A phenylalanine on one of the target's strands, with leucines and a valine nearby, gave this site its hydrophobic character. The target was a T9SS type A sorting domain-containing protein from a Flavobacterium species, and the binder was a nanobody. Every structure and binding effect here was computed rather than measured, and could be mistaken.

Target sequence: DTWNTEFVAALSNENFAFTNFNFYPNPVKDNLKISNNSVIDSVEILSLLGQKMIAKNVNSLETEISLSELSSGIYFVKVSSLGLEKVLKIVKE

Starting nanobody: QVQLQESGGGLVQPGGSLRLSCAASGSVDSIFLTGWYRQPPGKQREWVATITDEGSTHYADSVKGRFAISRDNAKNTVYLQMNDLKPEDTAVYYCNALSAYGSSWGQGTQVTVSS

Here is the predicted structure of the unmutated complex.
């Protein structure tokens, strides 16, 4: 039953919470825009050491995070949706 | 997902040394950071050291010059070499990885520094 096996595998895909997930710009100067087809629960900006710098409860399909107070450098963005997490590396200019 | 297993804790006299190991398995290529944290008795968990996927290392002030974090990519293992141990280093030490899938924690390994 090949169709059922592929269908079950697709349903168990860890990325189902982040379909059509977008973030821009990268590099970012001031504001990072994030969008997703599923509700974004929260966004955290983490330092290069993994320490929380900014945290925002979102509960929407899109958000904009101000990074204007952060020093230039590499940061991580941790996005939560549907109980799953996705982490991205970004460059702040 | 990433799974982490710590080892190497134990009882040691002040001034002694221990090396902790953190073996990673699963989606190890997705790891951005690996770090060590510790929880002293009756206190909150605190950061100790971090190594990035590019190999840069960072330390809390309280351990600089005594502890060294390193990585063996062939074994997917991060080490914490702890020298000149003091009673205040007594804690449960936890390994943490920040990966594309979020944060993962080990179960912890006890380090006790006592006469």

Numbering runs sequentially along each chain, without an antibody scheme. That phenylalanine, target Phe76, was approached by three binder side chains: Phe32 and Leu33 of CDR1, and Leu98 of CDR3. Binder Trp47, Thr50 and His58 gathered around target Leu49, while Asp53 and Glu54 of CDR2 paired with target Lys89. Each variant was built on the best design so far, the reference, and compared with it.

With p.Leu33Phe, p.Thr50Ser and p.Leu98Gly together, predicted binding fell steeply. The two binder leucines had covered target Leu46, Leu48, Leu49, Phe76 and Val87 between them, and the variant found no reliable pose. Glycine removes a side chain altogether, plausibly leaving a hole, though the larger ring at 33 or the smaller serine may also have contributed.

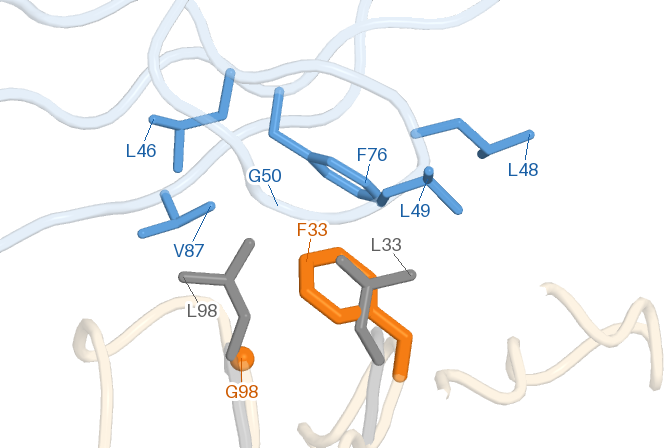
p.Leu33Phe and p.Leu98Gly overlaid on the earlier pose near target Leu48, Leu49 and Phe76, with old side chains gray, new ones orange and target residues blue. Dashes in these pictures mark polar contacts in a single prediction; some don't hold up in repeat predictions, and the text doesn't count them.

The variant carrying p.Phe32Tyr, p.Leu33Tyr and p.Ser56Thr was predicted to associate less readily than the reference. Binder Tyr32 kept the contacts with target Phe76, Val87 and Lys89 and added a hydrogen bond to the Val87 backbone. However, binder positions 33 and 50 both lost target Leu49, while 56 stayed out of contact. The new bond perhaps failed to repay the lost packing.

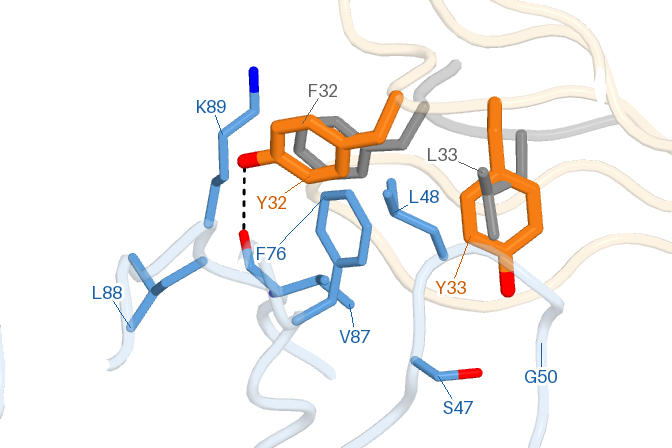
p.Phe32Tyr and p.Leu33Tyr beside target Leu48, Phe76, Val87 and Lys89.

Next came p.Ser27Pro, p.Thr34Ile and p.Ser103Glu; binding rose in the model, and this became the reference. In CDR3, Ser103 had only grazed target Lys78 and Glu85, whereas the longer, acidic Glu103 formed a salt bridge with Lys78 and a backbone hydrogen bond to Glu85. That seemed the likeliest explanation, but the pose also shifted, and the two CDR1 mutations could have helped shape their loop without making steady contacts.

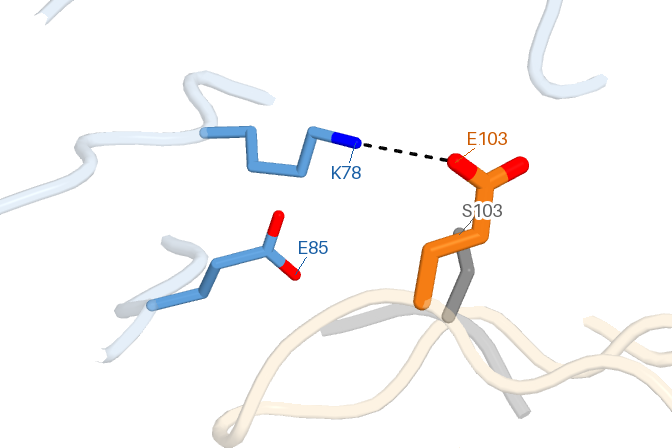
p.Ser103Glu beside target Lys78 and Glu85.

On introducing p.Leu33Lys, p.Ser99Val and p.Ala100Gly, predicted binding went far down. No dependable pose remained. Lysine at binder position 33 would bring a charge against target Leu48, Leu49 and Phe76, and glycine at 100 might loosen the backbone that had hydrogen-bonded to target Val87. Binder Ser99 had merely brushed that valine.

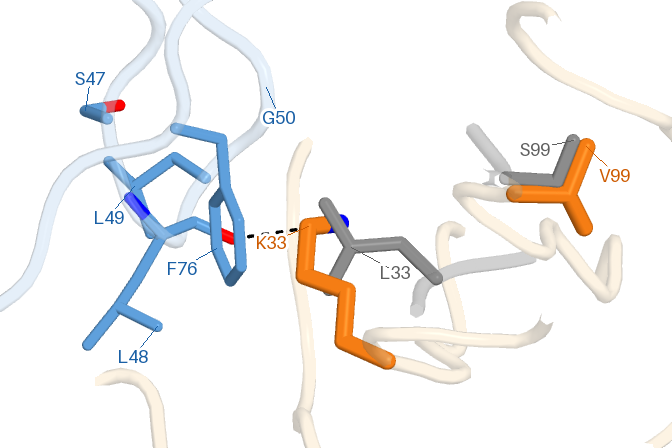
p.Leu33Lys and p.Ser99Val with target Leu48, Leu49 and Phe76.

The p.Phe32Leu, p.Tyr101Val and p.Gly102Phe variant was expected to associate much less readily than the reference. It too lacked a trustworthy pose. Leucine may have been too small to replace the binder ring spanning target Phe76, Val87 and Lys89. Equally, binder residues 101 and 102 had lain just at target Glu85, and swapping a glycine for phenylalanine could have distorted CDR3.

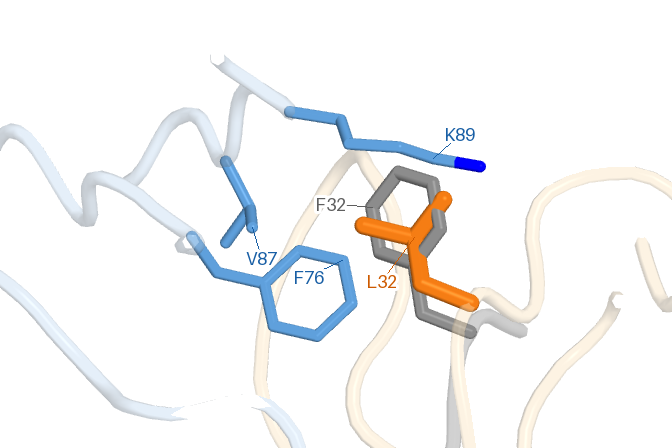
p.Phe32Leu with target Phe76, Val87 and Lys89.

p.Thr50Val was tried alone; modelled binding rose, and the mutation was carried forward. Replacing a hydroxyl with a methyl is reasonable next to target Leu49, yet Val50 touched that leucine less than the threonine had, and binder Glu54 lost its salt bridge to target Lys89. The contacts did not explain the gain.

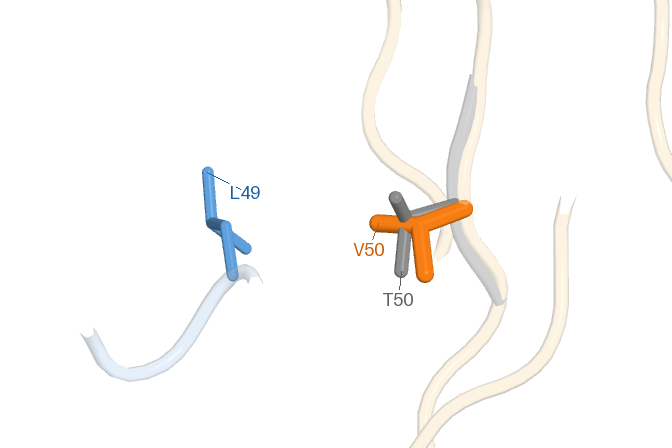
p.Thr50Val beside target Leu49, with the old binder overlaid on the new pose.

With p.Val28Met, p.Asp29Gln and p.Leu98Met, predicted binding dropped heavily. By now the reference also rested CDR1 on the target's N-terminal loop, with binder Val28 on Trp3 and Asp29 on Thr5. Both replacements kept those contacts, and Met28 added target Val8. Binder Met98, however, held target Leu46 and Val87 but lost Phe76, suggesting that an unbranched chain filled this space less well than leucine.

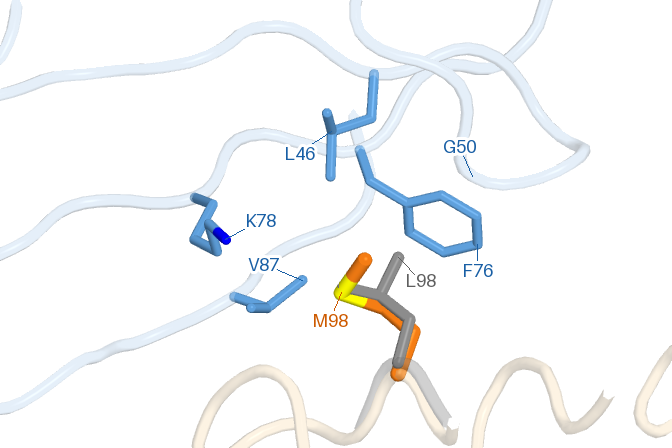
p.Leu98Met among target Leu46, Phe76 and Val87.

The single p.Ile34Phe variant was predicted to associate less readily than the reference. Binder Ile34 had come to pack against target Trp3, but the phenylalanine made no lasting contact. Binder Val28 and Ile31 also left Trp3, and Asp29 left Thr5. One mutation thus undid a whole patch, probably because the bulky ring disturbed how CDR1 sat against the tryptophan.

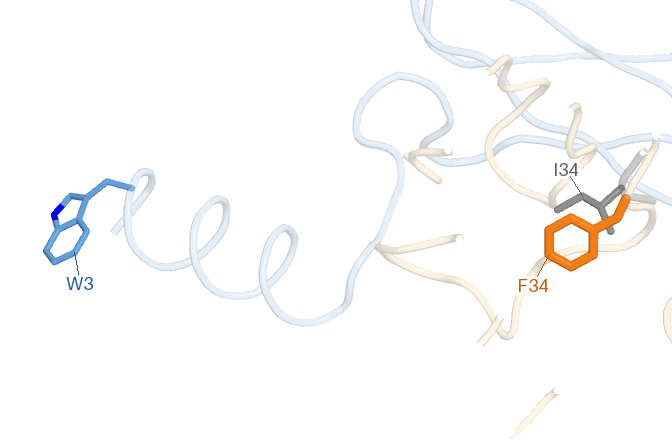
p.Ile34Phe with target Trp3.

Then came p.Pro27Leu, p.Phe32Asp and p.Leu98Arg; binding collapsed in the model. No pose could be assigned with confidence. Binder Pro27 had only skimmed target Val8, but residues 32 and 98 had both covered target Phe76 and Val87. Burying charges there would be costly, which was the most natural reading.

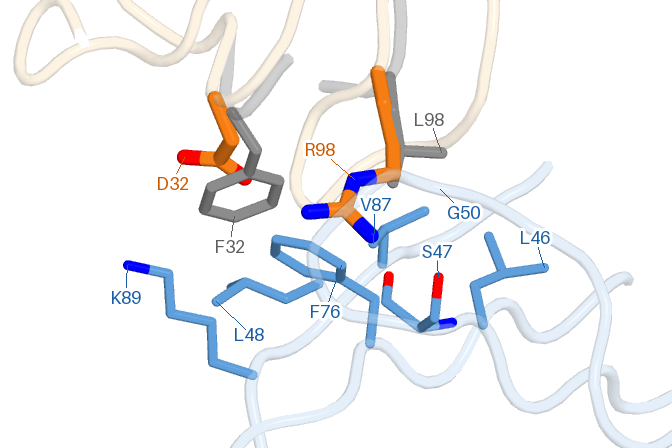
p.Leu98Arg and p.Phe32Asp overlaid on the earlier pose near target Leu46, Phe76, Val87 and Lys89.

Under p.Pro27Gln, p.Ile31Val and p.Gly102Asn, predicted binding also went sharply down. The variant had no convincing pose, although only binder Ile31, on target Trp3, had made a substantial contact. Shortening it may have mattered, as may losing the proline's rigidity or the glycine's backbone freedom.

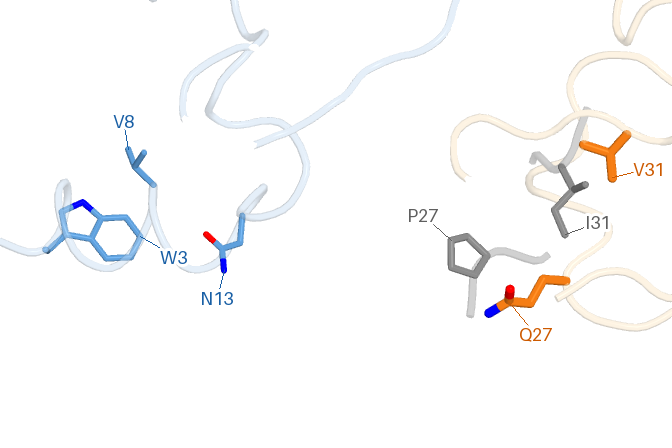
p.Ile31Val and p.Pro27Gln with target Trp3, Val8 and Asn13.

The p.Gly26Ser, p.Leu98Val and p.Glu103Gln variant was computed to associate far less readily than the reference. The shorter binder Val98 reached only target Val87, and neutral Gln103 kept its bond to Glu85 but reduced the Lys78 salt bridge to a hydrogen bond. The pose shifted, Ser26 lost the glycine's faint contacts, and CDR1 left target Trp3 and Thr5. Gains from binder Leu33 to target Leu48, and binder Tyr37 to the target Gly50 backbone, apparently could not compensate.

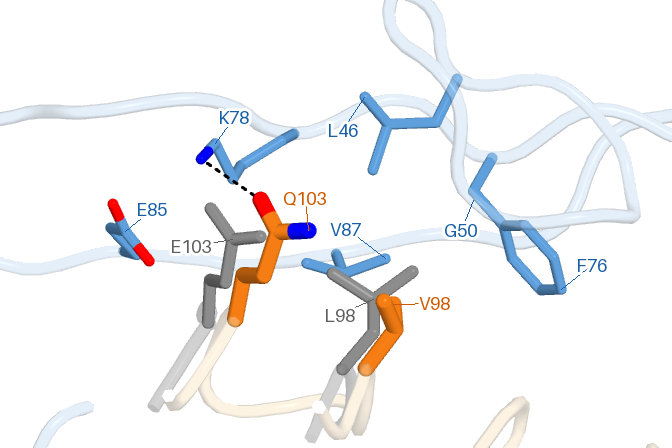
p.Glu103Gln and p.Leu98Val with target Leu46, Phe76, Lys78, Glu85 and Val87.

p.Pro27Thr, p.Val28Ala and p.Ser99Asn were tried together; modelled binding dropped a long way. Binder Ala28 no longer reached target Trp3, Thr27 made no steady contact, and Asn99 still only brushed target Val87. Binder Asp29, Ile31 and Phe32 lost target Thr5, Trp3 and Lys89, respectively. Although binder Leu33 gained target Leu48 and Glu54 regained Lys89, the release of CDR1 seemed to weigh more.

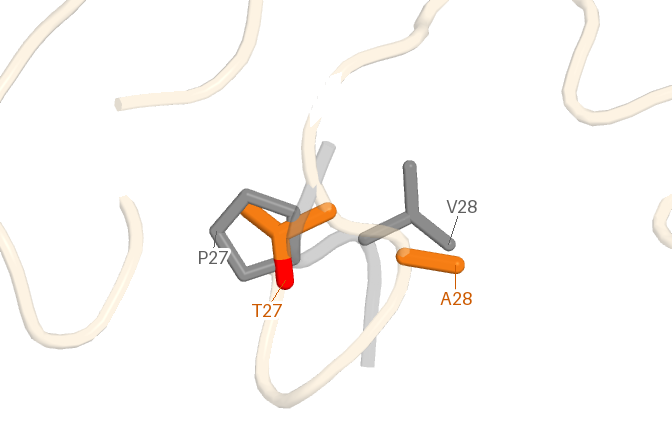
p.Val28Ala and p.Pro27Thr, with the old binder overlaid on the new pose and no target residue near enough to draw.

With p.His58Phe, p.Ser99Tyr and p.Glu103Trp, predicted binding went down markedly. Binder Phe58 added target Leu48 to its Leu49 contact, and Tyr99 stayed marginal, but Trp103 gave up both polar links to target Lys78 and Glu85 and lay against Gly50. In the shifted pose, binder Leu33 and Glu54 made the same gains as in the preceding variant, and CDR1 again left target Trp3 and Thr5. Extra aromatic surface seemed a poor exchange for those anchors.

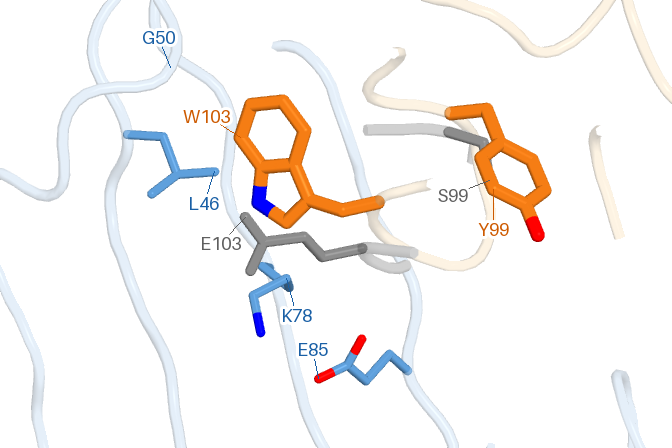
p.Glu103Trp and p.Ser99Tyr with target Gly50, Lys78 and Glu85.

The variant with p.Leu33Phe, p.Ser99Val and p.Glu103Arg was predicted to associate much less readily than the reference. It settled into no reliable pose. Arginine at binder position 103 would face target Lys78 with a like charge, and a ring at 33 may have fitted poorly against target Leu49 and Phe76. The valine's share could not be separated.

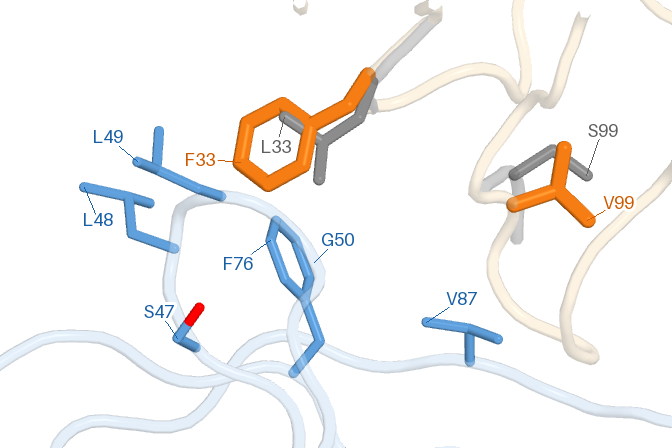
p.Leu33Phe and p.Ser99Val overlaid on the earlier pose near target Leu49, Phe76 and Val87.

p.Tyr101Phe was tried by itself; binding held about steady in the model, and the reference was unchanged. Without its hydroxyl, the binder ring packed on target Glu14 instead of Asn13, and binder Leu33 picked up target Leu48. The hydroxyl therefore appeared dispensable.

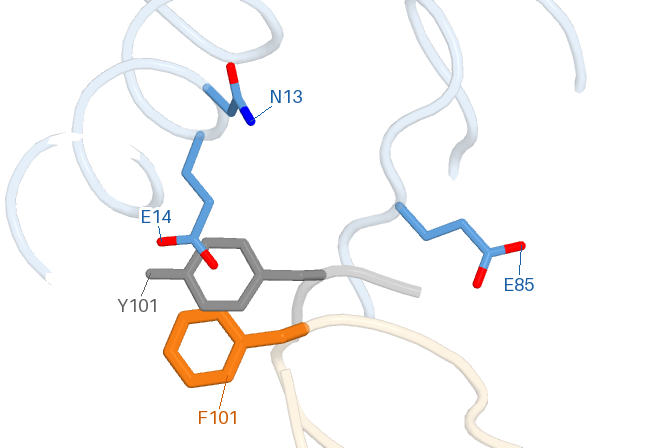
p.Tyr101Phe with target Asn13, Glu14 and Glu85.

With p.Asp53Glu, p.Thr57Leu and p.Tyr101Phe, predicted binding went up, and all three were kept. Binder Asp53 had by then slipped to a glancing contact with target Lys89, and glutamate, one methylene longer, restored the salt bridge. Binder Leu57 made no steady contact, Phe101 lay on target Asn13, and Leu33 again gained target Leu48. Since p.Tyr101Phe alone had been neutral, the salt bridge was the likelier cause, though an indirect effect of Leu57 remained possible.

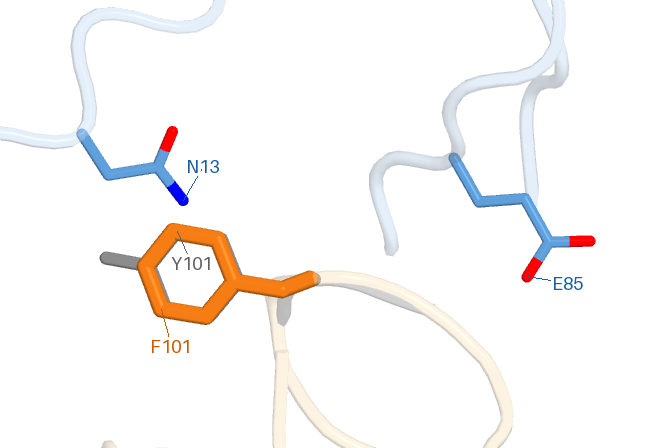
p.Tyr101Phe with target Asn13 and Glu85.

That variant was the best overall, predicted to bind far better than the start and with a confidently modelled interface. It carried p.Ser27Pro, p.Thr34Ile, p.Thr50Val, p.Asp53Glu, p.Thr57Leu, p.Tyr101Phe and p.Ser103Glu. Its framework also took part, with binder Arg71, Asn73 and Asn76 packing on target Trp3, and Asn73, Ala74 and Asn76 hydrogen-bonding to target Asn4.

Final nanobody: QVQLQESGGGLVQPGGSLRLSCAASGPVDSIFLIGWYRQPPGKQREWVAVITEEGSLHYADSVKGRFAISRDNAKNTVYLQMNDLKPEDTAVYYCNALSAFGESWGQGTQVTVSS

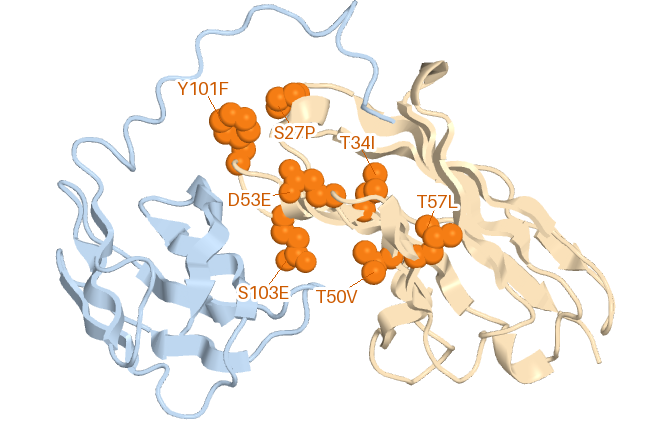
The whole final complex, with the target pale blue, the binder pale orange and side chains differing from the start as orange spheres.

For this target, the predictions favored close hydrophobic cover of Phe76, Val87 and the neighboring leucines, supplied by binder Phe32, Leu33 and Leu98, with the binder Ala100 backbone bonded to target Val87. They favored branched aliphatic side chains at binder positions 28, 31 and 34 around target Trp3, valine over threonine at 50, and glutamates at 103 and 53 to meet target Lys78 and Lys89. Either aromatic residue served at binder position 101. The changes to avoid were charges or smaller side chains in the hydrophobic center, rings at binder positions 33 and 34, loss of the acid at 103, and replacement of binder Pro27 or Gly102. Most of these preferences were inferred from grouped mutations, and only those at positions 34, 50 and 101 rested on single ones.